# Reading a Nanobody Interface, One Change at a Time

The surface in question is mostly a greasy helical stretch, rich in aromatic side chains and edged with acidic and basic residues. It belongs to the ArnR1-like winged helix-turn-helix domain-containing protein from Candidatus Thermoplasmatota, and the binder covering it is a nanobody, a single antibody domain that reaches its target mainly through three loops, CDR1, CDR2 and CDR3. Every structure and every outcome below was computed; no laboratory measurement of affinity supports any of them.

Target sequence: MKKKRSKSRVVFDVLSIIAQEDKCTVSIILRRANVSYSVFKEIEENLKKKNLIEVKTNGGKSIYKITKDGKEFLKEWRKFKRLMELYGLEP

Starting binder sequence: QVQLQESGGGLVQPGGSLRLSCAASGSISSFDVLGWYRQAPGKQRELVAAISSDDGAAYADSVKGRFTISRDNAKNTVYLQMNSLKPEDTAVYYCTAINLEELSLYWGQGTQVTVSS

This is the structural model for those sequences.
């Protein structure tokens, strides 16, 4: 993969992975989104602040889940992205 | 917190034109994308036009060539110029904005457009 992702694309990828995984862990996110732990923690803090994800910790293990607001945000973001990509544009 | 308010809707005959406006309570230059959705009775909401921060514009096939999205950052306003209107364009039109850095999604209240003889 040679293409450099924008910050918004990295956030989109992280949120999408959390939406897809039943038991979404930090290691799954880091691997699938190809991001460092420090970059992820910054993204995580913003996603939690906006109530787009929630995190539940059991026995020191954190599980990530998308919220209803996160699903709506992701759904609408995908619609804009899809339409604009038909015109060679990125949001 | 930004609020979006649409105006310019109304009743128009087929073949006519309308210009919708969407006034923002704050700066629209901070939004990464701005767009117009519409929802006809009994139908799903459809994204019909979008404009990026670089003024790149995209349109759904159903409105391409007839609708033009634009914006005026100084007035914090987004526009939808609708030409060659058809009865099928009858819908409530909603202004939408996304700020990707703040992870914020905003909706207007909607304005009714009716295209009828």
């Amino acid at each position: 993969m040679k293409k450099k992702r924008s910050k918004s694309r990295v956030v989109f990828d992280v949120l999408s992975i959390i939406a897809q995984e039943d038991k979404c862990t930090v290691s799954i996110i880091l691997r699938r989104a190809n991001v460092s732990y420090s970059v992820f923690k910054e993204i995580e803090e913003n996603l939690k602040k906006k109530n787009l994800i929630e995190v539940k910790t059991n026995g020191g293990k954190s599980i990530y889940k998308i919220t209803k607001d996160g699903k709506e945000f992701l759904k609408e973001w995908r619609k804009f992205k899809r339409l604009m990509e038909l015109y060679g544009l990125e949001p | 917190q930004v609020q979006l308010q649409e105006s310019g809707g109304g009743l128009v005959q087929p073949g006519g034109s309308l210009r919708l406006s969407c006034a923002a309570s704050g700066s629209i230059s901070s939004f990464d994308v701005l767009g117009w959705y519409r929802q006809a009775p009994g139908k799903q909401r459809e994204l019909v036009a979008a404009i990026s921060s670089d003024d790149g514009a995209a349109y759904a096939d159903s409105v391409k060539g007839r609708f033009t999205i634009s914006r005026d950052n100084a007035k914090n306003t987004v526009y939808l110029q609708m030409n060659s209107l058809k009865p099928e364009d009858t819908a409530v039109y909603y202004c939408t904005a996304i700020n990707l850095e703040e992870l914020s999604l905003y909706w207007g209240q909607g304005t009714q457009v009716t295209v009828s003889s």

Residues are numbered sequentially along each chain as shown, not by an antibody numbering scheme.

In the starting model, the target's Phe80 sat near the center of the interface, touched by the binder's Val33, Tyr37, Leu47, Ala50, Thr96 and Ile98. The binder's CDR3 ran on from there: Leu100 met the target's Ser8 and Trp77, while Leu103 settled among the target's Asn46, Leu47, Leu52 and Phe73. At the other edge, the binder's Ala58 and Tyr59 leaned on the target's Tyr87. Each variant below was built on the reference, meaning the best design so far, and was compared with it.

## 1. Leucine 103 to valine

This variant shortened one greasy CDR3 side chain. In the reference, the binder's Leu103 contacted the target's Asn46, Leu47, Leu52 and Phe73.

On this prediction, leucine 103 to valine would make binding no different, and the reference stayed as it was. Val103 kept the target's Leu47, Leu52 and Phe73, lost Asn46 and picked up Val11. Elsewhere, the binder's Glu101 formed a salt bridge with the target's Lys7. A likely reason for the even result is that valine, though smaller, is still hydrophobic and suits the same greasy pocket.

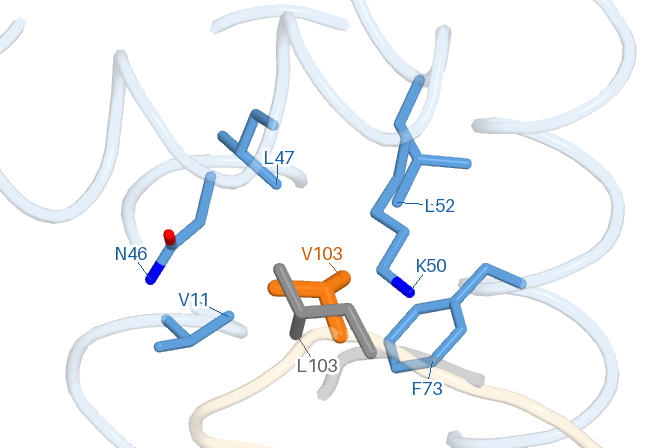
Leucine 103 to valine, with the old side chain in gray, the new one in orange and the target's Val11, Asn46, Leu47, Lys50, Leu52 and Phe73 in blue. These views use one predicted model apiece and draw its polar contacts as dashes; the text counts only contacts that most of the models share.

## 2. Aspartate 32 to asparagine, leucine 100 to tyrosine

Two changes came together. The binder's Asp32, in CDR1, had no steady contact with the target. Leu100, in CDR3, rested against the target's Ser8 and Trp77.

Owing to aspartate 32 to asparagine and leucine 100 to tyrosine, the complex was predicted to stay intact, about as strong as before. The reference was kept. Asn32 still made no steady contact, while Tyr100 held Ser8 and Trp77 and added the target's Pro91. Tyrosine's aromatic ring probably replaces leucine's greasy surface well here, although the extra contact brought no visible gain.

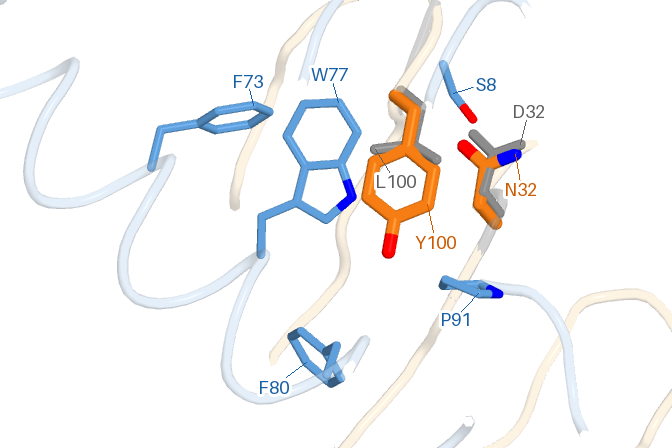
Leucine 100 to tyrosine and aspartate 32 to asparagine, shown with the target's Ser8, Phe73, Trp77, Phe80 and Pro91.

## 3. Alanine 50 to serine, isoleucine 51 to valine, leucine 100 to histidine

The binder's Ala50, in CDR2, touched the target's Phe80 and Met84. Its neighbor Ile51 only grazed Met84, and Leu100 again lay against Ser8 and Trp77.

Flag on alanine 50 to serine, isoleucine 51 to valine and leucine 100 to histidine: possible affinity loss, by prediction. The reference was retained. Ser50 kept Phe80 but not Met84, and Val51 had no steady contact. His100 touched Ser8, Trp77 and Pro91 and hydrogen-bonded to Trp77. Placing more polar side chains on a greasy surface may have cost more than that bond returned, but the three changes cannot be separated.

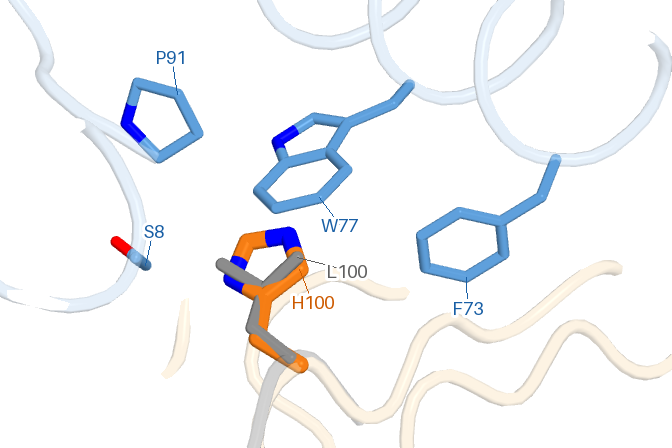
Leucine 100 to histidine, shown with the target's Ser8, Phe73, Trp77 and Pro91.

## 4. Leucine 34 to isoleucine, alanine 58 to tryptophan, serine 104 to phenylalanine

The binder's Leu34, in CDR1, lightly met the target's Phe80. Ala58, in CDR2, nestled against the target's Leu83, Met84 and Tyr87. Ser104, in CDR3, made slight contact with the target's Lys50 and Phe73.

Curator note — with leucine 34 to isoleucine, alanine 58 to tryptophan and serine 104 to phenylalanine in place, the binder plausibly binds the target much worse, as predicted. The reference did not change. The model gave no trustworthy placement for this variant, so its new contacts cannot be read. Bulk is a reasonable suspect, since tryptophan is far larger than the alanine it replaced in an already occupied spot, but no single change can be blamed.

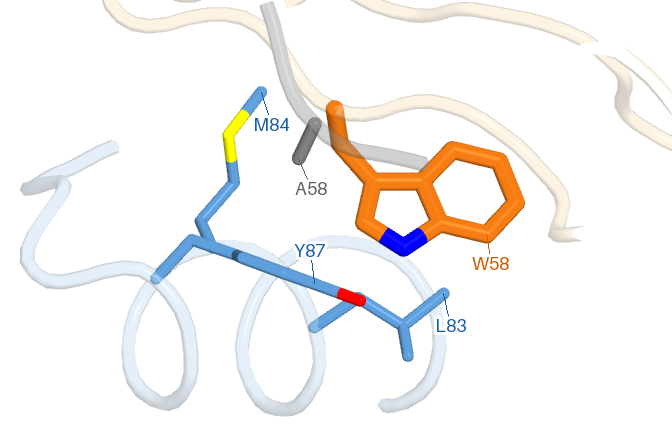
Alanine 58 to tryptophan, shown with the target's Leu83, Met84 and Tyr87.

## 5. Threonine 96 to asparagine

This variant made one change at the base of CDR3, where the binder's Thr96 touched the target's Phe80.

Threonine 96 to asparagine — predicted call: no difference. The reference carried on unaltered. Asn96 still met Phe80, though the binder's Tyr37 lost its contact with the target's Lys79 and Ala50 lost Met84. Both the old and new residues are small and polar, which probably explains why so little changed.

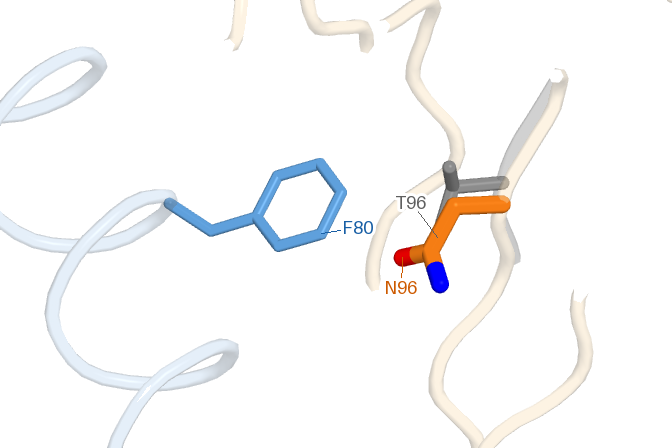
Threonine 96 to asparagine, shown with the target's Phe80.

## 6. Isoleucine 51 to phenylalanine, serine 104 to tryptophan

Both changes enlarged residues at the margin of the contact. The binder's Ile51 only grazed the target's Met84, and Ser104 had slight contact with the target's Lys50 and Phe73.

On this prediction, isoleucine 51 to phenylalanine with serine 104 to tryptophan would make binding weaker, so the reference stood. Neither large ring gained a firm hold: Phe51 still only grazed Met84, and Trp104 did no more with Lys50 and Phe73 than serine had. Added bulk without added contact may be a burden, though this variant does not show which ring was responsible.

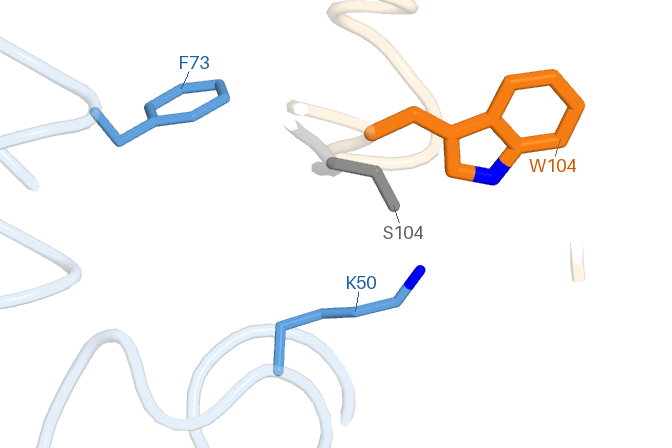
Serine 104 to tryptophan, shown with the target's Lys50 and Phe73.

## 7. Valine 33 to methionine, isoleucine 51 to phenylalanine, serine 104 to asparagine

Phenylalanine 51 appeared again, now in different company. The binder's Val33, in CDR1, touched the target's Phe80, Met84 and Pro91. Ile51 and Ser104 made the same light contacts as before.

Owing to valine 33 to methionine, isoleucine 51 to phenylalanine and serine 104 to asparagine, the complex was predicted to hold about as well as before. The reference was unchanged. Met33 exchanged Met84 for Trp77 while keeping Phe80 and Pro91; the other two positions still made only light contact. Phenylalanine 51 therefore seems tolerable in this setting, which shifts some suspicion for the previous result toward tryptophan 104 without proving it.

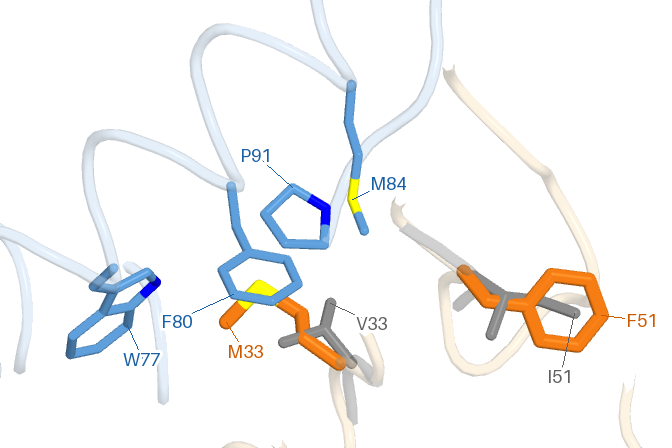
Valine 33 to methionine and isoleucine 51 to phenylalanine, shown with the target's Trp77, Phe80, Met84 and Pro91.

## 8. Alanine 58 to serine, tyrosine 59 to lysine

These neighbors in CDR2 both faced the target's Tyr87. The binder's Ala58 also touched Leu83 and Met84, while Tyr59 laid its ring against Tyr87 and hydrogen-bonded to it through its backbone.

Flag on alanine 58 to serine and tyrosine 59 to lysine: possible affinity loss, by prediction. The reference was kept. Ser58 lost Met84. Lys59 retained the backbone hydrogen bond, as a side-chain change often allows, but its side chain no longer rested on Tyr87. The loss of aromatic contact is a likely contributor, with serine's share unresolved.

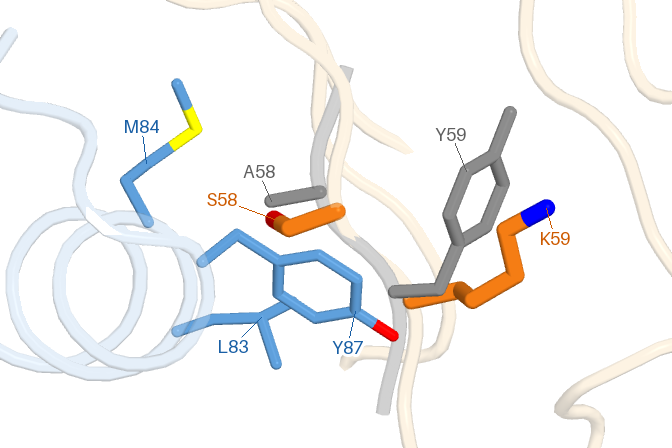
Alanine 58 to serine and tyrosine 59 to lysine, shown with the target's Leu83, Met84 and Tyr87.

## 9. Glycine 35 to tyrosine

Here the smallest residue gave way to one of the largest. The binder's Gly35, in CDR1, just reached the target's Phe80.

Curator note — with glycine 35 to tyrosine in place, the binder plausibly binds the target far worse, according to the prediction. The reference remained. No reliable placement emerged, so there are no new contacts to interpret. Because this was the only change, the predicted loss belongs to it, and the likeliest reason is size: glycine has no side chain, whereas tyrosine needs considerable room.

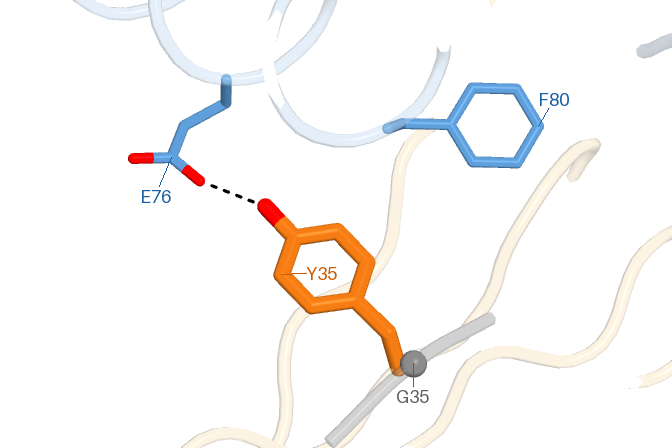
Glycine 35 to tyrosine, shown with the target's Glu76 and Phe80.

## 10. Isoleucine 98 to leucine, glutamate 101 to aspartate

Both changes were conservative and both lay in CDR3. The binder's Ile98 touched the target's Phe73, Trp77 and Phe80. Glu101 had no steady contact.

Isoleucine 98 to leucine with glutamate 101 to aspartate — predicted call: better. This variant became the reference, carrying Leu98 and Asp101 forward. Leu98 kept Phe73 and Trp77 but lost Phe80, and Asp101 still had no steady contact. The contacts do not explain the gain, and the two changes were not tested apart.

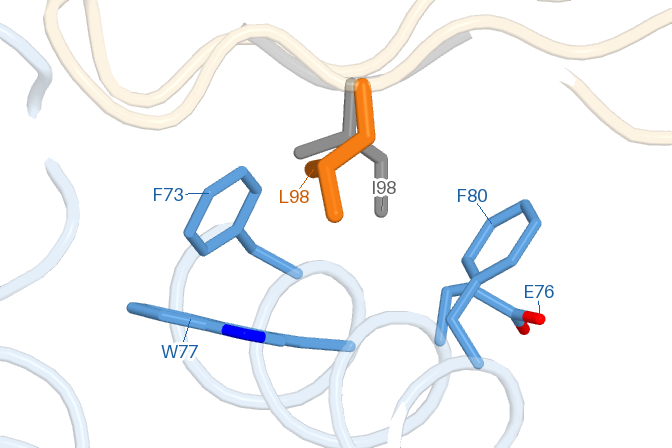
Isoleucine 98 to leucine, shown with the target's Phe73, Glu76, Trp77 and Phe80.

## 11. Valine 33 to isoleucine, alanine 57 to lysine, glutamate 102 to tryptophan

The binder's Val33 touched the target's Phe80, Met84 and Pro91. Ala57, in CDR2, brushed the target's Tyr87 and Leu89. Glu102, in CDR3, hydrogen-bonded to the target's Lys50 through its backbone.

On this prediction, valine 33 to isoleucine, alanine 57 to lysine and glutamate 102 to tryptophan would make binding weaker. The reference held its place. Ile33 lost Met84, Lys57 gained nothing beyond the earlier light contact, and Trp102 kept only a glancing touch on Lys50. The missing hydrogen bond may have contributed, but the changes came as a set.

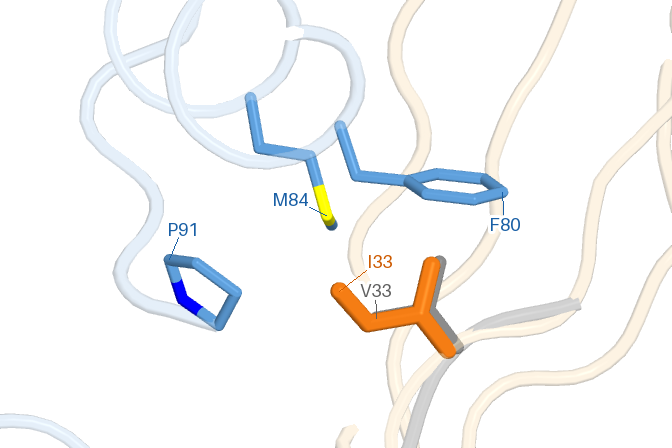
Valine 33 to isoleucine, shown with the target's Phe80, Met84 and Pro91.

## 12. Glycine 35 to glutamate, tyrosine 59 to phenylalanine

Two familiar positions changed together. The binder's Gly35 just reached the target's Phe80. Tyr59 contacted the target's Tyr87 with its ring and made a backbone hydrogen bond to it.

Owing to glycine 35 to glutamate and tyrosine 59 to phenylalanine, the complex was predicted to weaken greatly. The reference stayed in place. Glu35 came close to the target's Glu76, while Phe59 kept the backbone bond but lost its ring contact with Tyr87. The binder's Val33 and Tyr37 also lost contacts. Repulsion between two negative charges is a plausible cause, though the change at 59 may have added to it.

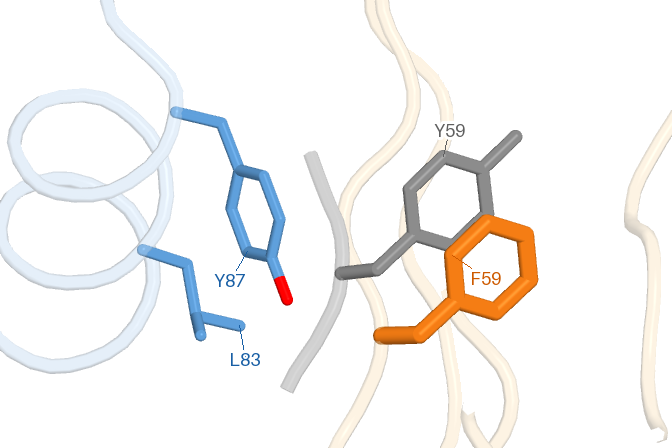
Tyrosine 59 to phenylalanine, shown with the target's Leu83 and Tyr87.

## 13. Serine 52 to leucine, leucine 98 to valine, serine 104 to methionine

The binder's Ser52, in CDR2, grazed the target's Met84. Leu98 touched the target's Phe73 and Trp77, and Ser104 had light contact with Lys50 and Phe73.

Flag on serine 52 to leucine, leucine 98 to valine and serine 104 to methionine: possible affinity loss, by prediction. The reference was retained. Leu52 gained Met84, Leu89 and Pro91, yet Val98 exchanged Phe73 for Phe80, Met104 kept only slight contact with Phe73, and the backbone hydrogen bond from the binder's Glu102 to Lys50 disappeared. New greasy contacts at 52 evidently did not offset the rest, and the cause cannot be narrowed further.

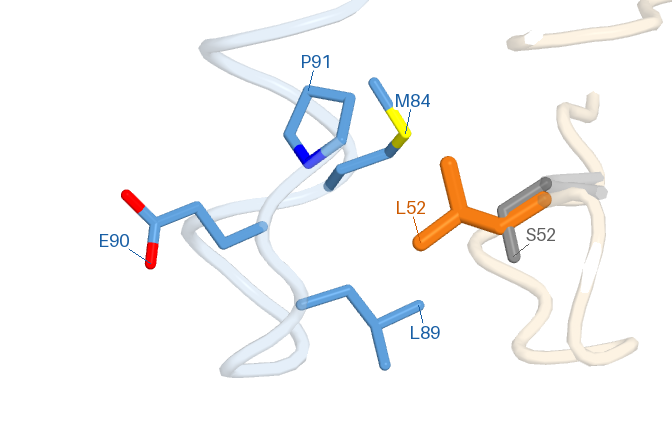
Serine 52 to leucine, shown with the target's Met84, Leu89, Glu90 and Pro91.

## 14. Valine 33 to tyrosine

This variant changed one CDR1 residue. The binder's Val33 touched the target's Phe80, Met84 and Pro91.

Curator note — with valine 33 to tyrosine in place, the binder plausibly binds the target better, as predicted. It became the reference, now with Tyr33 alongside Leu98 and Asp101. Tyr33 kept Phe80 and Met84, gave up Pro91, and gained contact with the target's Glu90, including a hydrogen bond. Tyrosine probably suits this spot because it joins an aromatic ring to a polar hydroxyl, serving both greasy and polar neighbors.

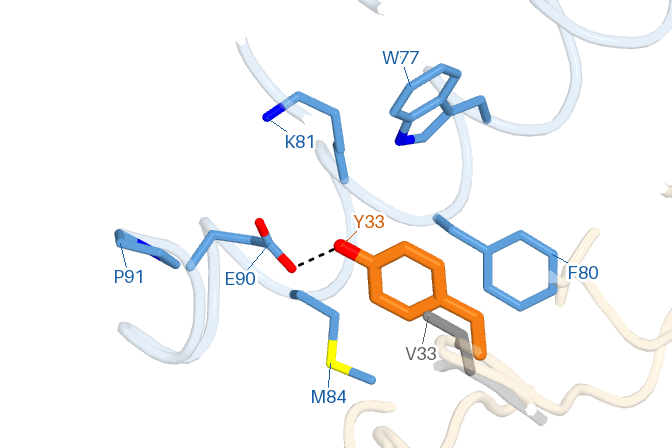
Valine 33 to tyrosine, shown with the target's Trp77, Phe80, Lys81, Met84, Glu90 and Pro91.

## 15. Glycine 56 to asparagine, tyrosine 59 to arginine, leucine 98 to glutamate

The binder's Gly56, in CDR2, lightly met the target's Met84 and Leu89. Tyr59 held the target's Tyr87 by ring and backbone, and Leu98 lay against Phe73 and Trp77.

Glycine 56 to asparagine, tyrosine 59 to arginine and leucine 98 to glutamate — predicted call: far worse. The reference was unaffected. No dependable placement was found, so the new contacts remain unknown. Putting a negative charge where leucine had met two aromatic residues is a likely problem, but the other changes may share the blame.

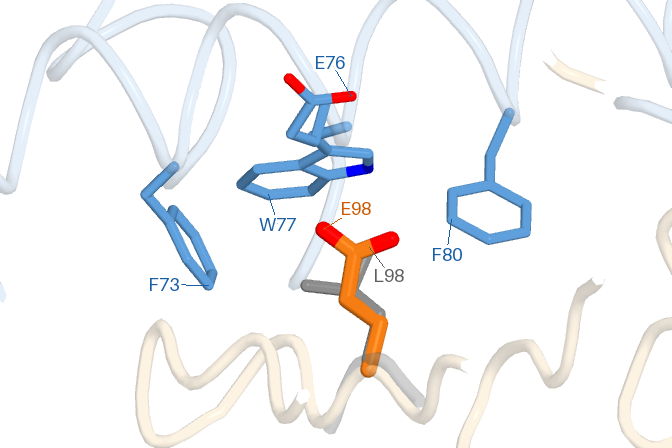
Leucine 98 to glutamate, laid onto the earlier design's pose, with the target's Phe73, Glu76, Trp77 and Phe80.

## 16. Glycine 35 to alanine, alanine 57 to glutamine, serine 104 to threonine

These were modest increases in size. The binder's Gly35 just reached the target's Phe80, Ala57 brushed Tyr87 and Leu89, and Ser104 lightly met Lys50 and Phe73.

On this prediction, glycine 35 to alanine, alanine 57 to glutamine and serine 104 to threonine would make binding weaker. The reference was kept. Ala35 made firmer contact with Phe80, and Leu98 gained Phe80 as Thr96 lost it; Gln57 and Thr104 still touched only lightly. The contacts do not account for the loss, although even a methyl group at 35 may be unwelcome.

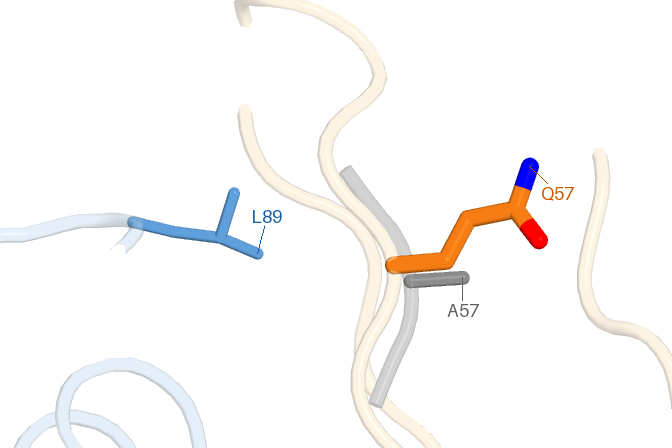
Alanine 57 to glutamine, shown with the target's Leu89.

## 17. Aspartate 32 to asparagine, serine 52 to asparagine, leucine 100 to tyrosine

The pair from the second variant returned with a third change. The binder's Asp32 had no steady contact, Ser52 grazed the target's Met84, and Leu100 touched Ser8 and Trp77.

Owing to aspartate 32 to asparagine, serine 52 to asparagine and leucine 100 to tyrosine, the complex was predicted to strengthen, and this variant became the reference. Asn52 made firmer contact with Met84, Tyr100 kept Ser8 and Trp77, and Leu98 gained Glu76 and Phe80. The pair at 32 and 100 had made no difference in the starting design, so asparagine 52 may have helped. The background had also changed, however, so the credit stays shared.

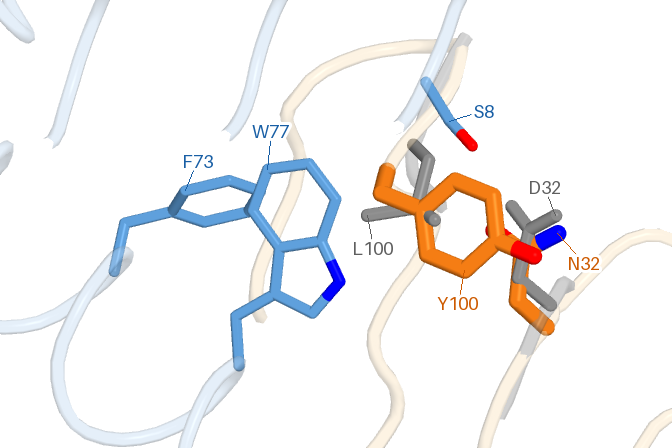
Leucine 100 to tyrosine and aspartate 32 to asparagine, shown with the target's Ser8, Phe73 and Trp77.

## The overall best design

The last reference is the overall best, and it was predicted to bind far better than the start. It differs by Asn32, Tyr33, Asn52, Leu98, Tyr100 and Asp101.

Final binder sequence: QVQLQESGGGLVQPGGSLRLSCAASGSISSFNYLGWYRQAPGKQRELVAAINSDDGAAYADSVKGRFTISRDNAKNTVYLQMNSLKPEDTAVYYCTALNYDELSLYWGQGTQVTVSS

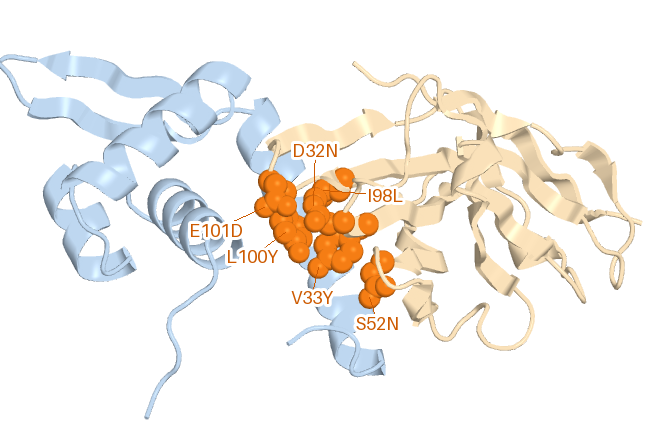
The whole final complex, with the target in pale blue, the binder in pale orange and the side chains that differ from the start as orange spheres.

## What this target wants from a binder

The predictions favor a greasy, partly aromatic binder surface centered on the target's Phe80, with polar groups only where they find a partner. Position 33 gives the clearest lesson: tyrosine, tested alone, was predicted to improve binding by meeting Phe80, Met84 and Glu90. Methionine was neutral in company, and isoleucine appeared only in a weaker set.

Position 98 calls for a hydrophobic side chain facing the target's Phe73 and Trp77. Leucine is favored, while valine and glutamate both appeared in losing combinations. Position 103 accepts leucine or valine. Position 100 suits leucine or tyrosine against Trp77, and position 96 accepts threonine or asparagine.

In CDR2, the predictions favor keeping alanine at 58 and tyrosine at 59 beside the target's Tyr87. Lysine, phenylalanine and arginine at 59 all came with losses, though never alone. Asparagine at 52 is promising but unproven by itself. The binder's Tyr37, Leu47, Leu105 and Trp107 also contribute contacts, but they were never varied.

The firmest warning concerns position 35, where glycine should stay: tyrosine alone was predicted to be very damaging, and glutamate and alanine both appeared in weaker variants. Bulk at 104 also looks risky, as phenylalanine, tryptophan and methionine there all came with losses. Finally, avoid negative charge near the target's Glu76, and do not judge a change by its number of contacts alone, since some variants gained contacts and were still predicted to bind worse.